Nanobody variants against Bacillus subtilis frataxin

The site on the iron chaperone frataxin from Bacillus subtilis posed a mixed chemical problem. Hydrophobic side chains lay among polar ones on its strands, with tryptophans and charges of both signs nearby, so a binder had to suit several kinds of surface at once. All structures and binding outcomes here were computed predictions, and none was measured.

The target sequence: MDVFSEYLAGIADPFHRERTEEVLTWIKNKYPNLHTEIKWNQPMFTDHGTFIIGFSVSKKHLAVAPEKVTIAHVEDDIVKAGYDYTEQLIRIPWNGPVDYTLLEKMIEFNILDKADCSTFWRK

The starting nanobody: QVQLVESGGGMVQPGGSLRLSCAASGFSIDDLSMSWVRRAPGKGPEWVSTINRSDGGTSYADSVKGRFTISRDNAKNTLYLQMNSLKPEDTALYYCTASLGLDDSDDFGVFIYWGQGTQVTVSS

The predicted pose of the binder on its target:
């Protein structure tokens, strides 16, 4: 977890740090072809230069940024997981389970849907 | 070396108008969702408005809806907040912020970059 190590060390709450490390490590292990980076001080996964998924740590939740199109695509799955969300962020509460099936759907949808994407963000 | 610099604050009577500006450097404001957050005296931060990165969609707190308008000028790399029909409860330090996406909760940990703020005072 070399690129994420300094970011993780900056998370003051040890439970939030451990949970965040678990999620980032799980993605890295399951999708080893994704590139890991820190951009705008946030941990992200990209594929051939395009954004796949990114994270922000907050007081109440782990915020997941998969892009607006993807939230719309998996909206029923977000509701089934019991997560709050906006058009651009999904809120995974620290005191509840991580829905890894939802993460898989978002990541795999973005990998496929953005296979021909030549820009960092969807246009 | 990211910098957000707010300006345009000041003193105004109730019912008046102000336009806040936030000049950004070190990143392009169309790469992140941009927000205004305010802090009234003796209170914690309150989210005011966001303009979304992807489609430029806007959202507002109920307390300002219909009175405030967020906008951006990508060529000037500048975010704006037009504030009309100002009330004494709008008195606050107004911050420009950036995030990966809209989070309208009171959990401000998702905001990556913050300016120093510009003071708005609404009083008779």
């Amino acid at each position: 977890m070399d690129v994420f190590s300094e970011y993780l060390a900056g998370i003051a709450d040890p439970f939030h740090r451990e949970r965040t490390e678990e999620v980032l490590t799980w993605i890295k292990n399951k999708y080893p072809n994704l590139h890991t980076e820190i951009k705008w001080n946030q941990p992200m996964f990209t594929d051939h230069g395009t954004f796949i998924i990114g994270f922000s740590v907050s007081k109440k939740h782990l915020a997941v940024a998969p892009e607006k199109v993807t939230i719309a695509h998996v909206e029923d799955d977000i509701v089934k997981a019991g997560y709050d969300y906006t058009e651009q962020l999904i809120r995974i509460p620290w005191n509840g389970p991580v829905d890894y099936t939802l993460l898989e759907k978002m990541i795999e949808f973005n990998i496929l849907d953005k296979a021909d994407c030549s820009t960092f963000w969807r246009k | 070396q990211v910098q957000l610099v707010e300006s345009g604050g000041g003193m105004v009577q109730p019912g008046g108008s102000l336009r806040l500006s936030c000049a950004a450097s070190g990143f392009s404001i169309d790469d992140l969702s941009m927000s205004w957050v305010r802090r009234a005296p003796g209170k914690g931060p309150e989210w005011v408005s966001t303009i979304n990165r992807s489609d430029g969609g806007t959202s507002y707190a109920d307390s300002v809806k219909g009175r405030f308008t967020i906008s951006r000028d990508n060529a000037k790399n500048t975010l704006y907040l037009q504030m009309n029909s100002l009330k004494p409860e709008d008195t606050a330090l107004y911050y420009c912020t950036a995030s990966l996406g809209l989070d309208d909760s009171d959990d401000f940990g998702v905001f990556i970059y913050w300016g120093q703020g510009t003071q708005v005072t609404v009083s008779s």

Residues are numbered sequentially along each chain, without an antibody numbering scheme. Every edit was made in the binder, and each variant was compared with the parent sequence, the best design up to that point.

L100P replaced a CDR3 leucine that rested against target Gln42 and Ala65. Predicted binding was greatly reduced. The proline touched target Trp40, the binder shifted, and CDR1 lost hydrogen bonds to target Trp121 and Gln88. Proline restricts the backbone, which may have suited this version of the loop poorly.

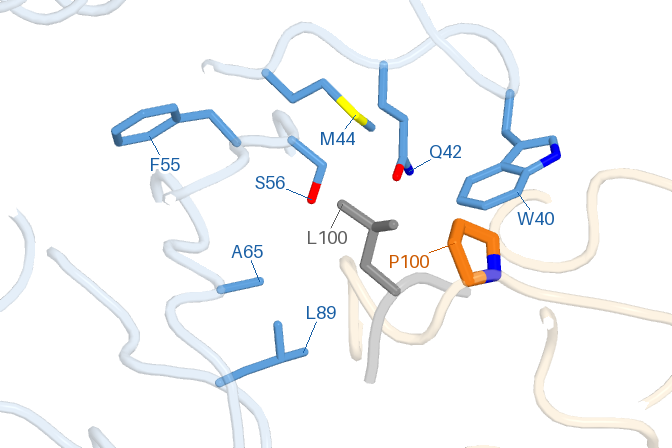
L100P, with the old side chain gray, the new one orange, and target residues including Trp40, Gln42 and Ala65 blue. Each close-up shows one of several predicted models, with close polar atoms joined by dashes; the text follows the consensus of the predictions, so the two can differ.

S33H, G101S and G109S came together. Binder Ser33 had hydrogen-bonded to target Gln88, while the glycines grazed target Gln88 and Leu89, and Val57 and Ser58, respectively. The variant ranked far lower. All three new residues made contacts, but binder Arg53 lost its salt bridge to target Glu67. The added bulk may have displaced neighbors, though no single edit could be blamed.

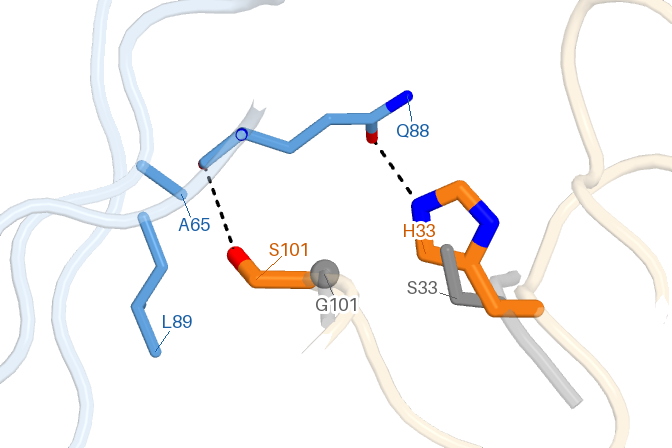
G101S and S33H beside target Ala65, Gln88 and Leu89.

R53S removed the CDR2 arginine that paired with target Glu67 and lay against Trp121. The result was a large predicted loss. Serine only brushed target Gln88, and was probably too short to replace either interaction.

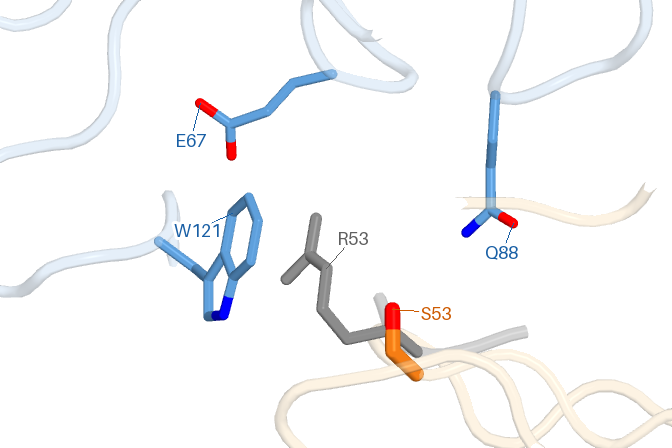
R53S with target Glu67, Gln88 and Trp121.

L100P returned alongside G101F and G109D, replacing the leucine on target Gln42 and Ala65 and both lightly engaged glycines. Predicted binding improved, and all three edits were carried forward. Binder Phe101 spread across the target's strands, touching Met44, Phe51, Ala65 and their neighbors. The proline met target Trp40, Gln42, Met44 and Trp121, and the aspartate formed a salt bridge with target Lys59. Covering hydrophobic surface with an aromatic ring plausibly helped, but that edit was not isolated. Proline, costly alone, was evidently acceptable in this company.

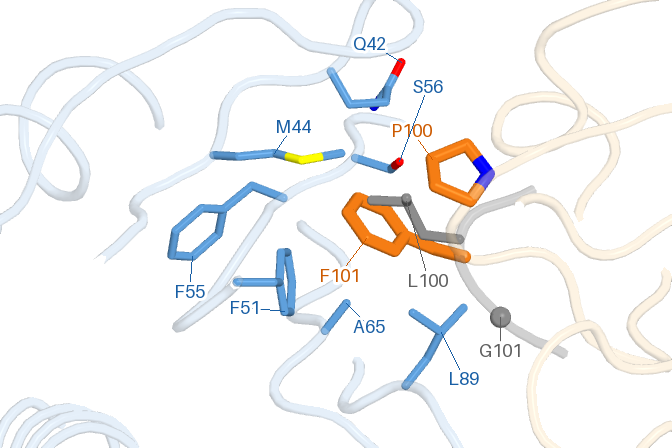
L100P and G101F among target residues including Gln42, Met44, Phe51 and Ala65.

N52T, D103G and S105D changed residues that hydrogen-bonded to target Gln88, Thr86 and Arg91, respectively. Predicted binding was essentially unchanged, and the parent sequence stayed. The threonine and glycine made little contact, while the aspartate paired with target Arg91. The new salt bridge may have offset the lost hydrogen bonds.

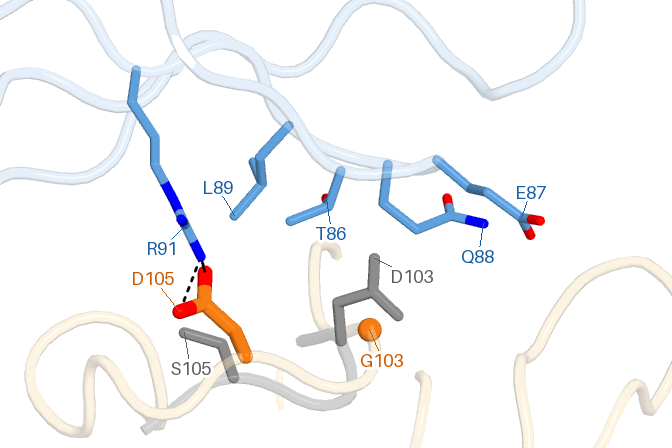
D103G and S105D near target Thr86, Gln88 and Arg91.

S105D was then combined with I112A, changing the serine bonded to target Arg91 and an isoleucine lying on target Gln42. This variant was expected to be a stronger binder and became the parent sequence. The aspartate again formed its salt bridge, while the alanine scarcely reached Gln42. Charge pairing, less bulk beside a polar residue, or both could have contributed.

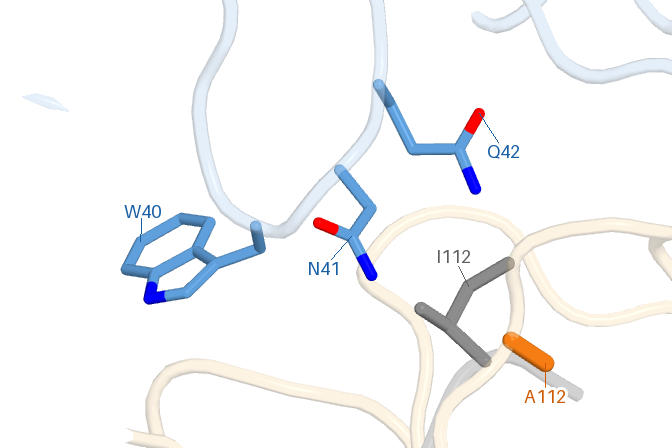
I112A beside target Trp40, Asn41 and Gln42.

R53L, D109T and Y113Q altered the arginine on target Trp121, the aspartate now hydrogen-bonded to target Gln42, and a tyrosine against target Trp40 and Asn41. It was a far poorer predicted binder. The nanobody could not be placed reliably on the target, leaving no new contacts to interpret and no way to divide the blame.

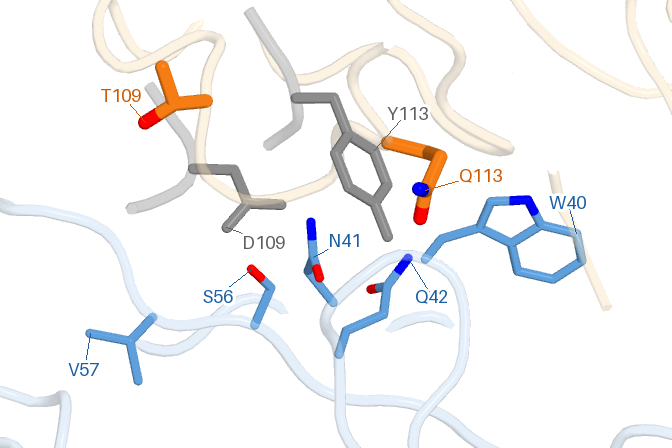
Y113Q and D109T with target residues including Trp40, Asn41 and Gln42.

G57S added a side chain at a CDR2 position with no consistent target contact. Predicted binding was probably reduced. The serine made no lasting contact either, and although binder Asp105 lost its salt bridge, nothing local explained the result.

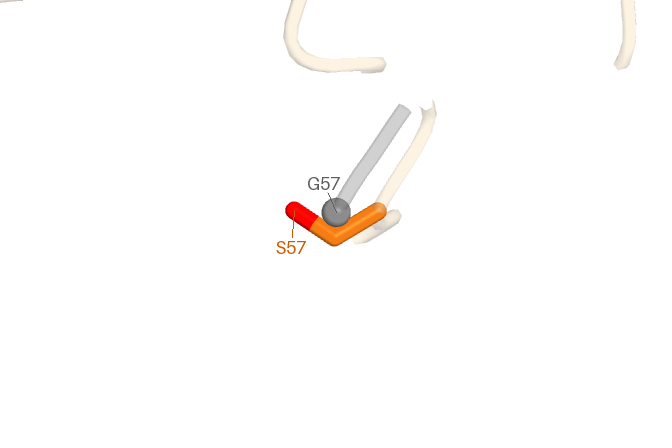
G57S, with no target residue close enough to draw.

F108V shrank a CDR3 residue that only skimmed target Val57, Ser58 and Lys59. The variant ranked level with the parent sequence and was not kept. Valine was similarly peripheral, suggesting that the ring contributed little.

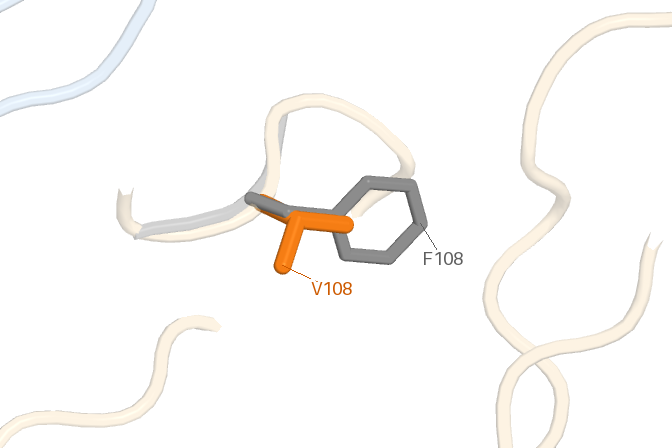
F108V, with no target residue near enough to show.

F111G removed a ring that leaned on target Tyr7, Gly10 and Ile11, from a residue whose backbone bonded to target Asn41. Predicted binding held steady, and the parent sequence was retained. Glycine preserved the backbone hydrogen bond, so the ring's packing was apparently dispensable or compensated elsewhere.

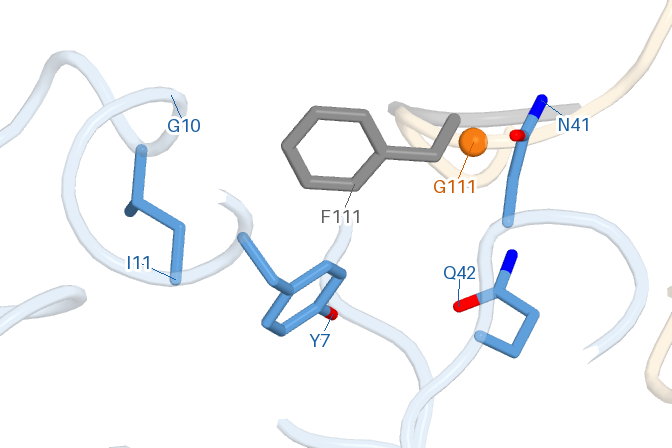
F111G beside target Tyr7, Gly10, Ile11 and Asn41.

D103Y replaced an aspartate that hydrogen-bonded to target His61, touched Leu89 and paired with Arg91. There was neither a clear predicted gain nor a loss, and the edit was not adopted. Tyrosine found no stable contact, which suggested that the aspartate's interactions brought little net benefit.

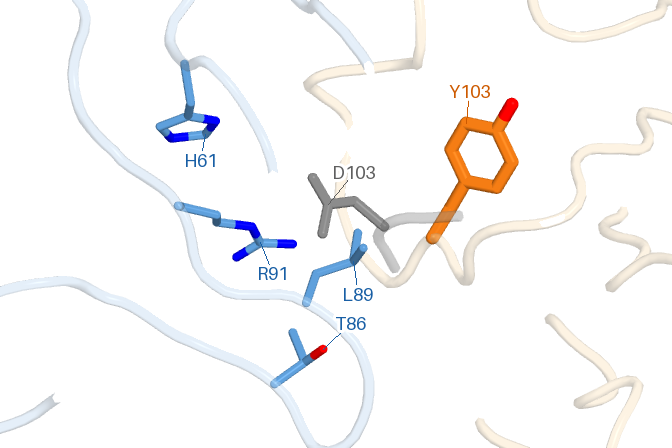
D103Y with target His61, Thr86, Leu89 and Arg91.

F101Y and D103L changed the ring covering target Met44, Phe51 and Ala65, along with that same aspartate. Predicted binding fell sharply. Tyrosine occupied the same patch and hydrogen-bonded to the backbone of target Phe55, while leucine hardly touched target Leu89. Binder Asp55 and Asp105 lost their salt bridges. Burying a hydroxyl may have cost more than its bond repaid, but the leucine could also have been responsible.

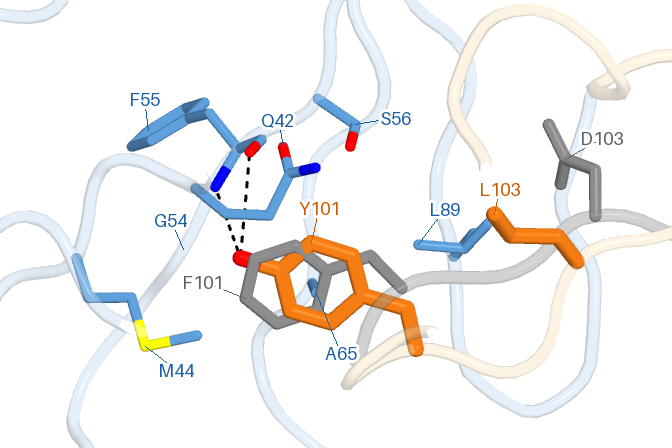
F101Y and D103L with target residues including Met44, Phe55 and Leu89.

D103G, now alone, removed the side chain that contacted target His61, Leu89 and Arg91. The variant ranked higher and became the parent sequence. Glycine made only glancing contact, while binder Asp31 regained a hydrogen bond to target Trp121. Since tyrosine had also removed the charge without a gain, backbone freedom was a plausible explanation. Any such benefit depended on context, because D103G had brought no net gain alongside N52T and S105D.

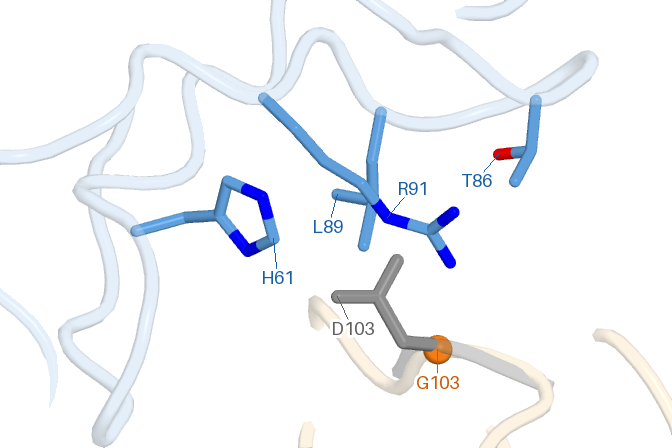
D103G with target His61, Thr86, Leu89 and Arg91.

S28T, R53S and D105E changed a serine without lasting contacts, the arginine on target Trp121 and an aspartate paired with target Arg91. This was expected to be a much weaker binder. None of the new residues held a steady contact. The loss echoed R53S alone, so the effect of the longer glutamate remained uncertain.

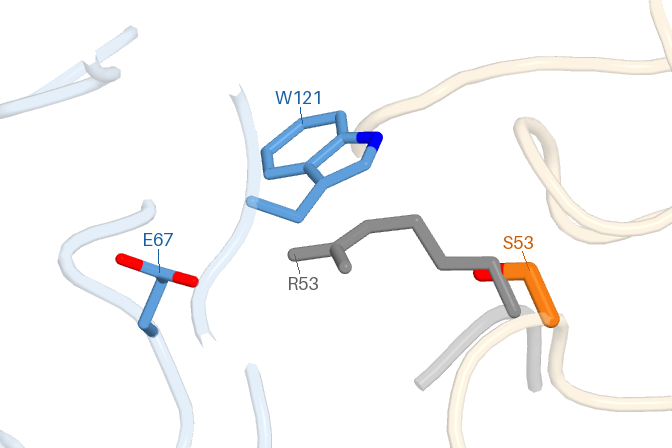
R53S beside target Glu67 and Trp121.

L32V shortened a CDR1 leucine resting on target Trp40. It ranked far below the parent sequence. Valine still reached the tryptophan, but the binder shifted and lost its hydrogen bond to target Trp121 and its salt bridge to target Lys68. Keeping that contact with a shorter side chain may have pulled the other contacts out of alignment.

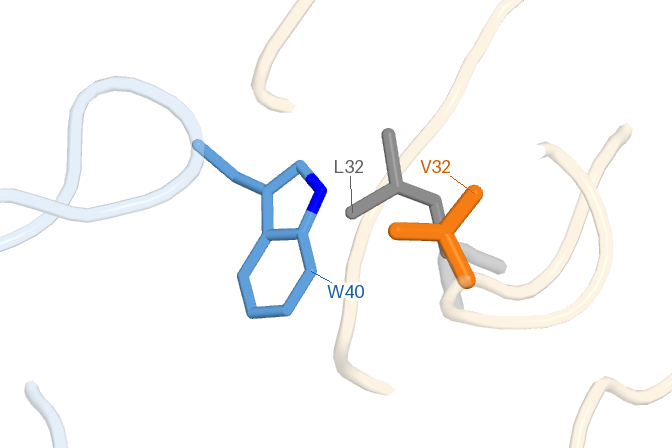
L32V beside target Trp40.

The best design overall carried L100P, G101F, D103G, S105D, G109D and I112A. It was a far better predicted binder than the start, with a confidently modelled interface.

Its sequence: QVQLVESGGGMVQPGGSLRLSCAASGFSIDDLSMSWVRRAPGKGPEWVSTINRSDGGTSYADSVKGRFTISRDNAKNTLYLQMNSLKPEDTALYYCTASPFLGDDDDFDVFAYWGQGTQVTVSS

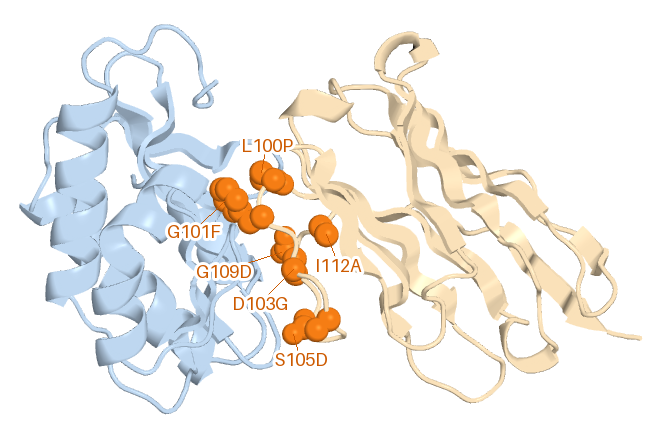
The final complex, with the target pale blue, the binder pale orange, and side chains that differ from the start as orange spheres.

The predictions favored a hydrophobic center with acidic residues around it. Binder Pro100 and Phe101, introduced together, covered the surface around target Met44. Binder Leu32 and Arg53 lay on target Trp40 and Trp121, respectively, and each appeared to need its long side chain. At the edges, binder Asp104 and Asp105 paired with target Arg91, binder Asp55 paired with target Lys68, and binder Asp107 and Asp109 supplied hydrogen bonds, although their separate contributions were not established.

Elsewhere in the binder, the predictions favored glycine at 103, accommodated alanine at 112, and did not require rings at 108 or 111. They argued against shortening Leu32 or Arg53, against introducing Pro100 on its own, and, less certainly, against adding a hydroxyl to the ring at 101.